User: The target is the major membrane immunogen, a membrane-anchored lipoprotein from Polynucleobacter.

Target sequence: MNKYTILIMLFSTCLIAACSKSDNTKLSAEKSLELSKKCSDQSIIAFKQLGFKVGTTDFYENHYNNKLNKCFILIQSPIATASANKQLIDAFELKSYAYWEVRFDNKKLENAFQVCEITIPNEPKKLCKSADDFDKFVSAYMNE

Starting nanobody, numbered sequentially along the chain: EVQLVESGGGLVQAGGSLRLSCVASGITISNSTLAWYRQPPGNERDWVATIQKNNPTYADSVKGRFTVSRDNAKNTLYLQMNSLEPEDTATYYCWDFNRNIWGQGTLVTVSS

All structures and outcomes here are computed predictions, untested by experiment.

The first mutant combines Thr50Gly in CDR2 with Arg99Lys and Asn100Tyr in CDR3. On the target, Thr50 touches Ile79, Arg99 grazes Ala131 and Asp132, and Asn100 meets Trp100 and Val102. Would you keep it or drop it?

Advisor: Drop it; predicted binding suffers. No reliable pose emerges. Glycine may remove useful packing, or tyrosine may crowd its neighbors, but the edits can't be separated.

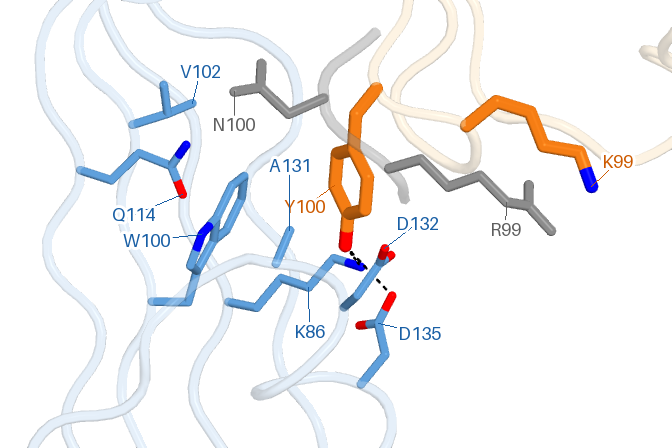
Asn100Tyr and Arg99Lys near the target's Trp100, Val102 and Asp132, with old side chains gray, new ones orange and target residues blue. Each close-up shows one of several predicted models, with close polar atoms joined by dashes; the text goes by what most predictions agree on, which may be fewer bonds.

User: Now Thr33Val in CDR1, Gln52Arg in CDR2, and Arg99Lys. Thr33 rests on the target's Pro78, Gln52 on its Phe59, and Arg99 skims its Asp132. Is binding up, down or flat?

Advisor: Up, in the prediction, so all three edits carry forward. Val33 touches both Pro78 and Phe59, Arg52 stays on Phe59, and Lys99 forms a salt bridge with Asp132. Extra nonpolar contact and the charge pair could both contribute.

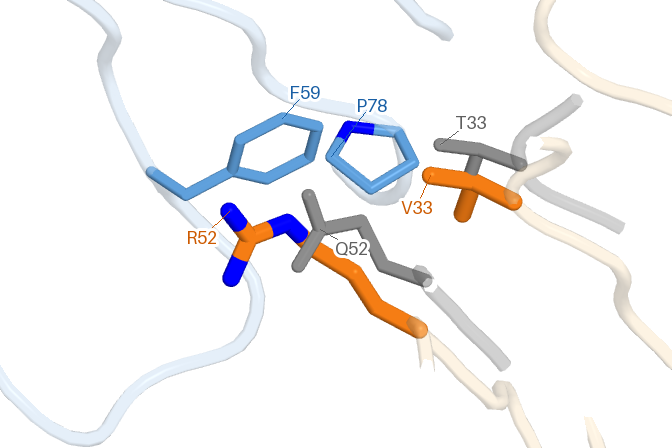
Thr33Val and Gln52Arg beside the target's Phe59 and Pro78.

User: CDR1's Ser32 has no steady target contact. Would Ser32Gln be a gain or a loss?

Advisor: Neither one; predicted binding stays about level. Glutamine finds no lasting partner either, and the best design so far keeps serine.

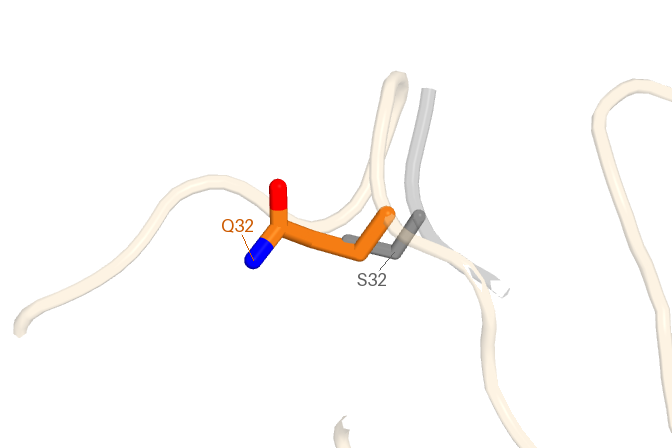
Ser32Gln, with no target residue close enough to draw.

User: CDR3's Phe97 nestles among the target's Gln76, Ser77, Pro78, Ala84, Asn85, Lys86 and Trp100. Would you keep Phe97Ile?

Advisor: Drop it; predicted binding suffers badly, and the binder has no convincing placement. Isoleucine is hydrophobic too, but probably can't fill the space as a flat aromatic ring does.

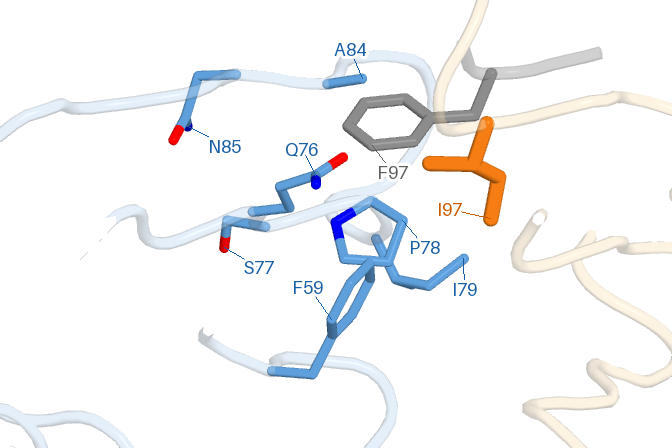
Phe97Ile amid the target's Gln76, Ser77, Pro78 and Ala84.

User: Phe97Met changes that same ring, while Asn100Leu replaces the contact with the target's Trp100 and Val102. Up, down or flat for the pair?

Advisor: Far down, as modelled, with no trustworthy pose. Flexible methionine may be no substitute for the ring either, though Leu100 could share the blame.

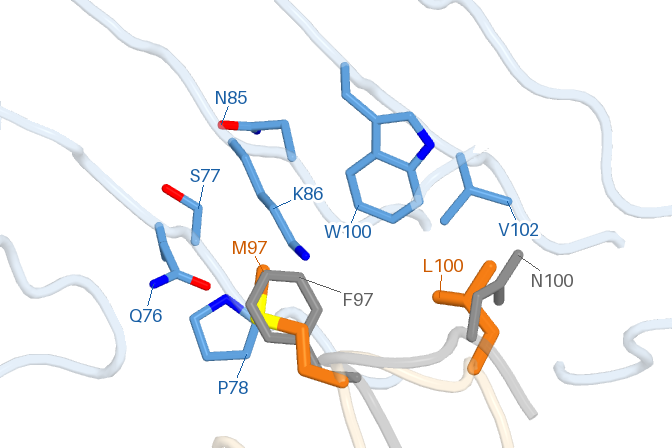
Phe97Met and Asn100Leu near the target's Pro78, Trp100 and Val102.

User: In the best design so far, Thr50 only brushes the target's Ile79. Is Thr50Met a gain or a loss?

Advisor: A large predicted gain, and it carries forward. Met50 spans the target's Thr57, Pro78 and Ile79, suggesting that its long, pliable side chain covers a mostly nonpolar patch that threonine can't. In the framework, Glu44 gains contact with the target's Lys107, while Arg45 loses a hydrogen bond to the backbone of target Lys108.

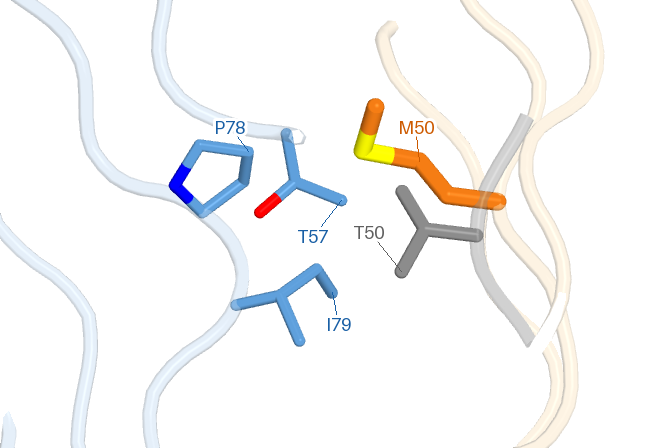
Thr50Met against the target's Thr57, Pro78 and Ile79.

User: Take Met50Thr, Arg52Tyr and Asn100Leu together. Met50 covers that patch, Arg52 lies on the target's Phe59, and Asn100 meets its Trp100 and Val102. Keep or drop?

Advisor: Drop it; predicted binding is much weaker, and the pose shifts. Of their former partners, Thr50 keeps only Pro78 and Leu100 only Val102. Tyr52 retains Phe59, adds the target's Gln76 and hydrogen-bonds to its Lys86, but these additions apparently don't offset the packing lost.

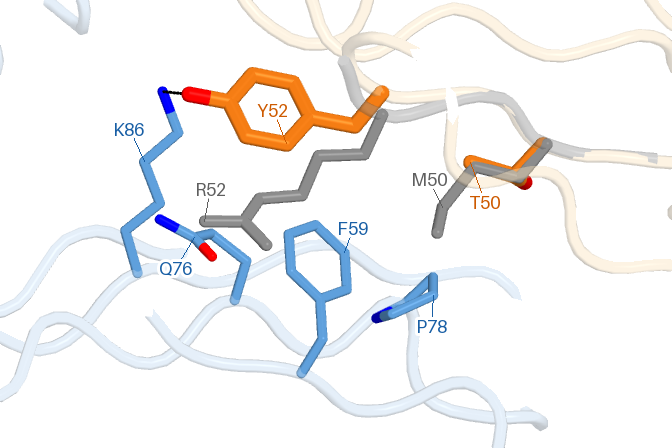
Arg52Tyr and Met50Thr near the target's Phe59, Gln76, Pro78 and Lys86, with the old binder laid onto the new pose.

User: What about Ser32Gln with Asn100Asp? Ser32 has no steady partner, and Asn100 sits against the target's Trp100 and Val102. Up, down or flat?

Advisor: Up, by the prediction, and both edits join the best design so far. Asp100 keeps those contacts and adds a hydrogen bond to the target's Asn111. Elsewhere, the binder's Tyr37 reaches target Phe104 and its Trp95 reaches Pro78, while Arg45 trades backbone partners. Gln32 still has no steady contact and made little difference alone, so aspartate is the likelier cause.

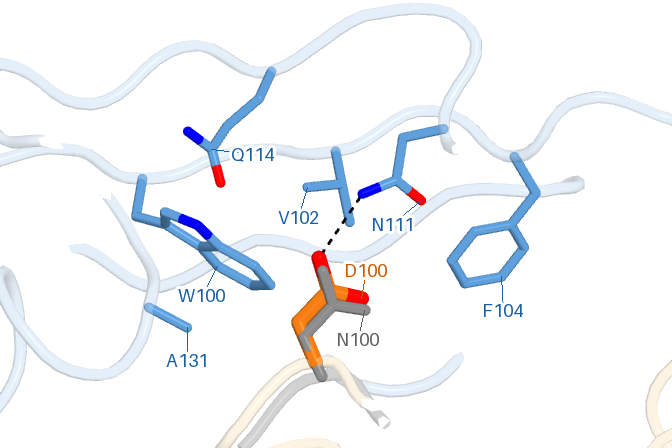
Asn100Asp beside the target's Trp100, Val102 and Asn111.

User: Would Met50Thr alone be a gain or a loss? Met50 still lies across the target's Thr57, Pro78 and Ile79.

Advisor: A heavy loss, as computed. Thr50 reaches only Ile79, and the binder's Tyr37, Trp95 and Lys99 each lose some packing. Methionine seems to help seat the wider interface.

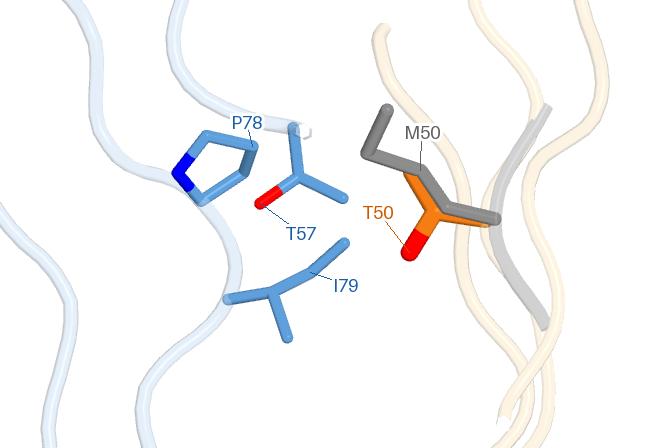
Met50Thr next to the target's Thr57, Pro78 and Ile79.

User: This mutant pairs Val33Pro with Phe97Ile. Val33 touches the target's Phe59 and Pro78, and Phe97 fills the pocket between its Pro78, Lys86 and Trp100. Would you keep it?

Advisor: Drop it; predicted binding falls sharply, with no dependable pose. Phe97Ile did that by itself earlier, so this says little about proline.

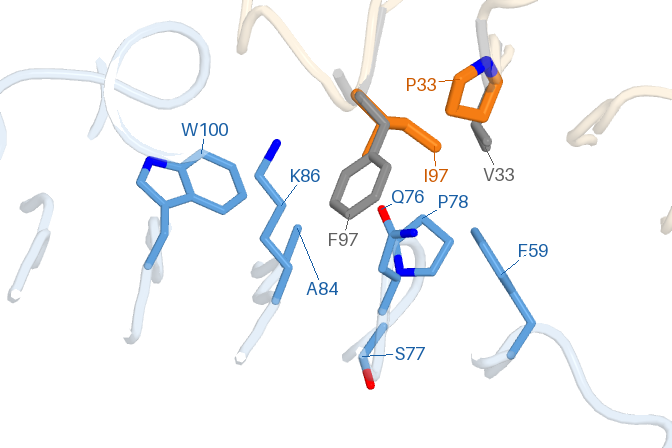
Phe97Ile and Val33Pro laid onto the earlier design's pose, near the target's Phe59, Pro78 and Trp100.

User: Met50Phe puts a ring where methionine meets the target's Thr57, Pro78 and Ile79. Up, down or flat?

Advisor: Well down, in the prediction. Phe50 touches Thr57 and Ile79 but misses Pro78. The binder's Tyr37 leaves target Phe104, and the framework's hydrogen bonds rearrange. A rigid ring may fit this patch less comfortably than a flexible chain.

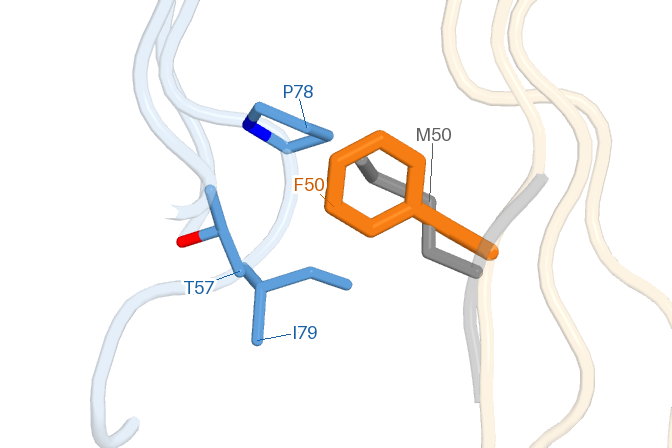
Met50Phe by the target's Thr57, Pro78 and Ile79.

User: Arg52 leans on the target's Phe59, and Phe97 occupies its pocket. Is Arg52Phe with Phe97Asn a gain or a loss?

Advisor: A large predicted loss, and no binding arrangement is convincing. Small, polar asparagine probably leaves the pocket underfilled, which obscures any effect of Phe52.

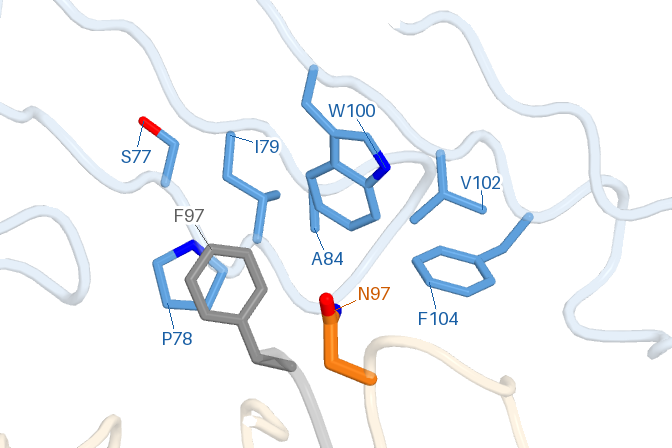
Phe97Asn near the target's Pro78, Ala84 and Trp100.

User: Consider Arg52Lys, Phe97Leu and Lys99Gln. They alter the contact with the target's Phe59, the ring in the pocket, and the salt bridge to its Asp132. Keep or drop?

Advisor: Drop it; modelled binding is far poorer, and the pose is uncertain. Leucine lacks the flat ring and glutamine lacks the charge. Either could matter, and Lys52 can't be judged separately.

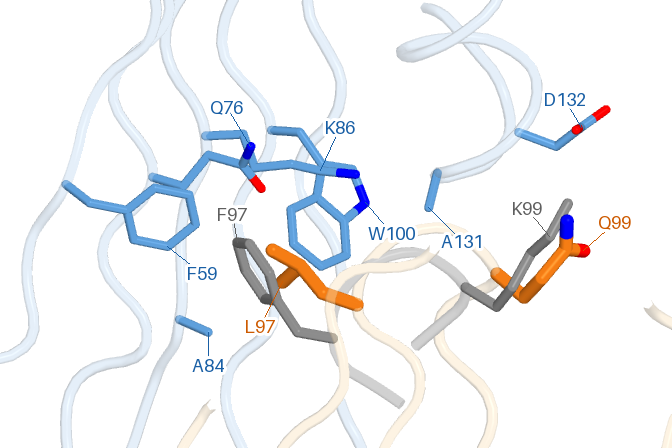
Phe97Leu and Lys99Gln near the target's Lys86, Trp100 and Asp132.

User: CDR3's Trp95 contacts the target's Pro78, Ala84 and Phe104. Up, down or flat after Trp95Phe?

Advisor: Steeply down, as predicted. Phe95 holds on to Phe104 alone. Being aromatic seems insufficient here, since it apparently takes tryptophan's larger double ring to reach Pro78 and Ala84 as well.

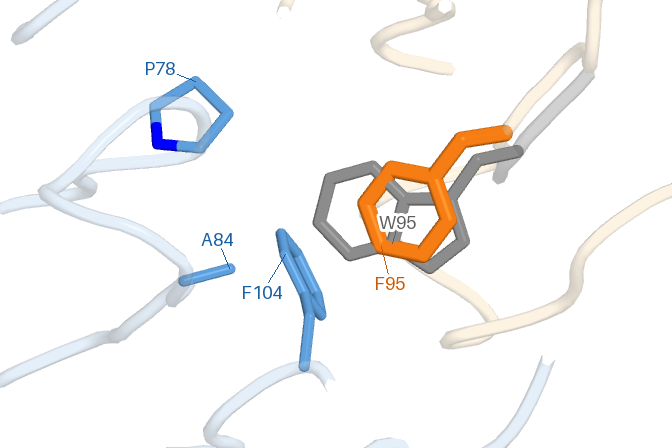
Trp95Phe among the target's Pro78, Ala84 and Phe104.

User: Met50 covers the patch around the target's Pro78, while Asp100 touches its Trp100 and Val102 and hydrogen-bonds to Asn111. Would Met50Phe with Asp100Ser be a gain or a loss?

Advisor: A major loss in predicted binding. Ser100 gives up Val102 but keeps its other partners, and the binder's Trp102 also bonds to Asn111. Phe50 touches the target's Thr57, Phe59, Pro78 and Ile79, so the contacts don't readily explain the drop. Met50Phe also fared badly alone, hinting that how the side chain fits matters more than how much it touches.

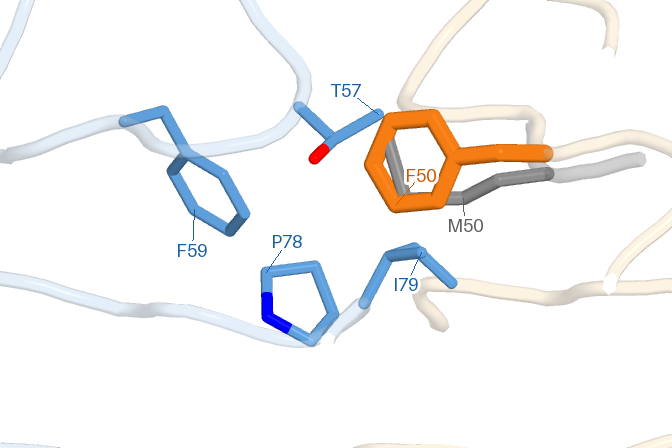
Met50Phe beside the target's Thr57, Phe59, Pro78 and Ile79.

User: Try Arg52Lys, Trp95Val and Phe97Arg. On the target, Arg52 meets Phe59, Trp95 spans Pro78, Ala84 and Phe104, and Phe97 fills the adjoining pocket. Would you keep this mutant?

Advisor: Drop it; predicted binding suffers severely, with no credible pose. Both rings are gone, and arginine brings a positive charge to a pocket bordered by the target's Lys86. These are plausible causes, though this mutant isolates neither.

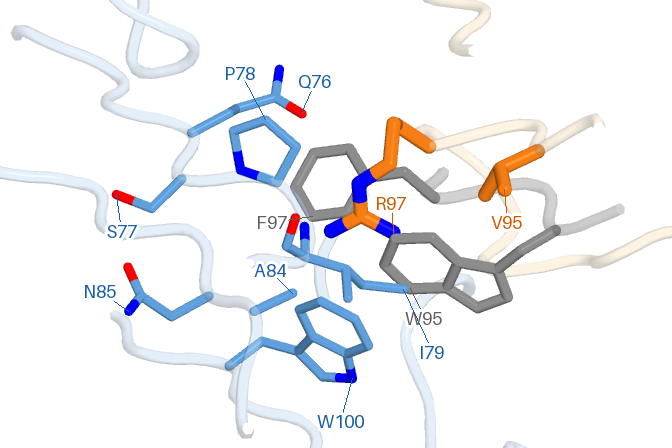
Phe97Arg and Trp95Val near the target's Pro78, Ala84 and Trp100.

User: Which design is best overall, and what does this target want?

Advisor: The best carries Ser32Gln, Thr33Val, Thr50Met, Gln52Arg, Arg99Lys and Asn100Asp. It is predicted to bind far better than the start, with a confidently modelled interface.

Its sequence is: EVQLVESGGGLVQAGGSLRLSCVASGITISNQVLAWYRQPPGNERDWVAMIRKNNPTYADSVKGRFTVSRDNAKNTLYLQMNSLEPEDTATYYCWDFNKDIWGQGTLVTVSS

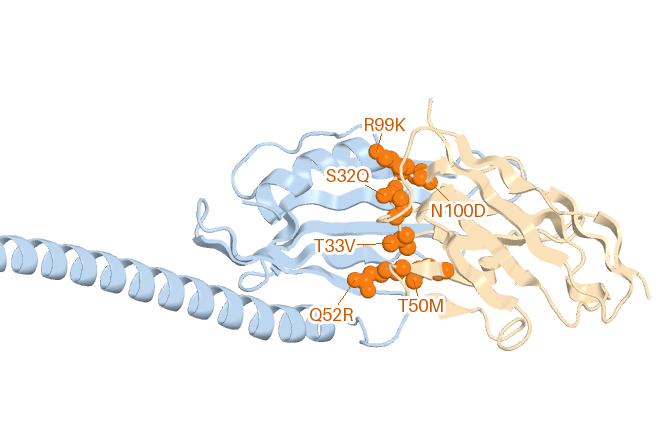
The final complex, with the target pale blue, the binder pale orange and side chains that differ from the start as orange spheres.

The predictions favor a hydrophobic core around the target's Pro78. The binder's Phe97 fills the pocket, Trp95 bridges to target Phe104, and long, flexible Met50 covers the target's Thr57, Pro78 and Ile79. Single edits support all three choices.

Around that core, the predictions favor Val33 and Arg52 against the target's Phe59, positive Lys99 opposite its Asp132, and a small hydrogen-bonding Asp100 by its Asn111. These arrived in combinations, so their individual value is less certain, and position 32 appears to matter little. The framework also takes part, though it was never edited: Tyr37 and Trp47 rest on the target's Ile79, while Gln39 and Arg45 hydrogen-bond to the backbone of the loop around its Asn106.

The predictions argue against losing the ring at binder position 97, shrinking the one at 95, or putting short threonine or rigid phenylalanine at 50. In the core, this target appears to want the right size and shape as well as hydrophobicity.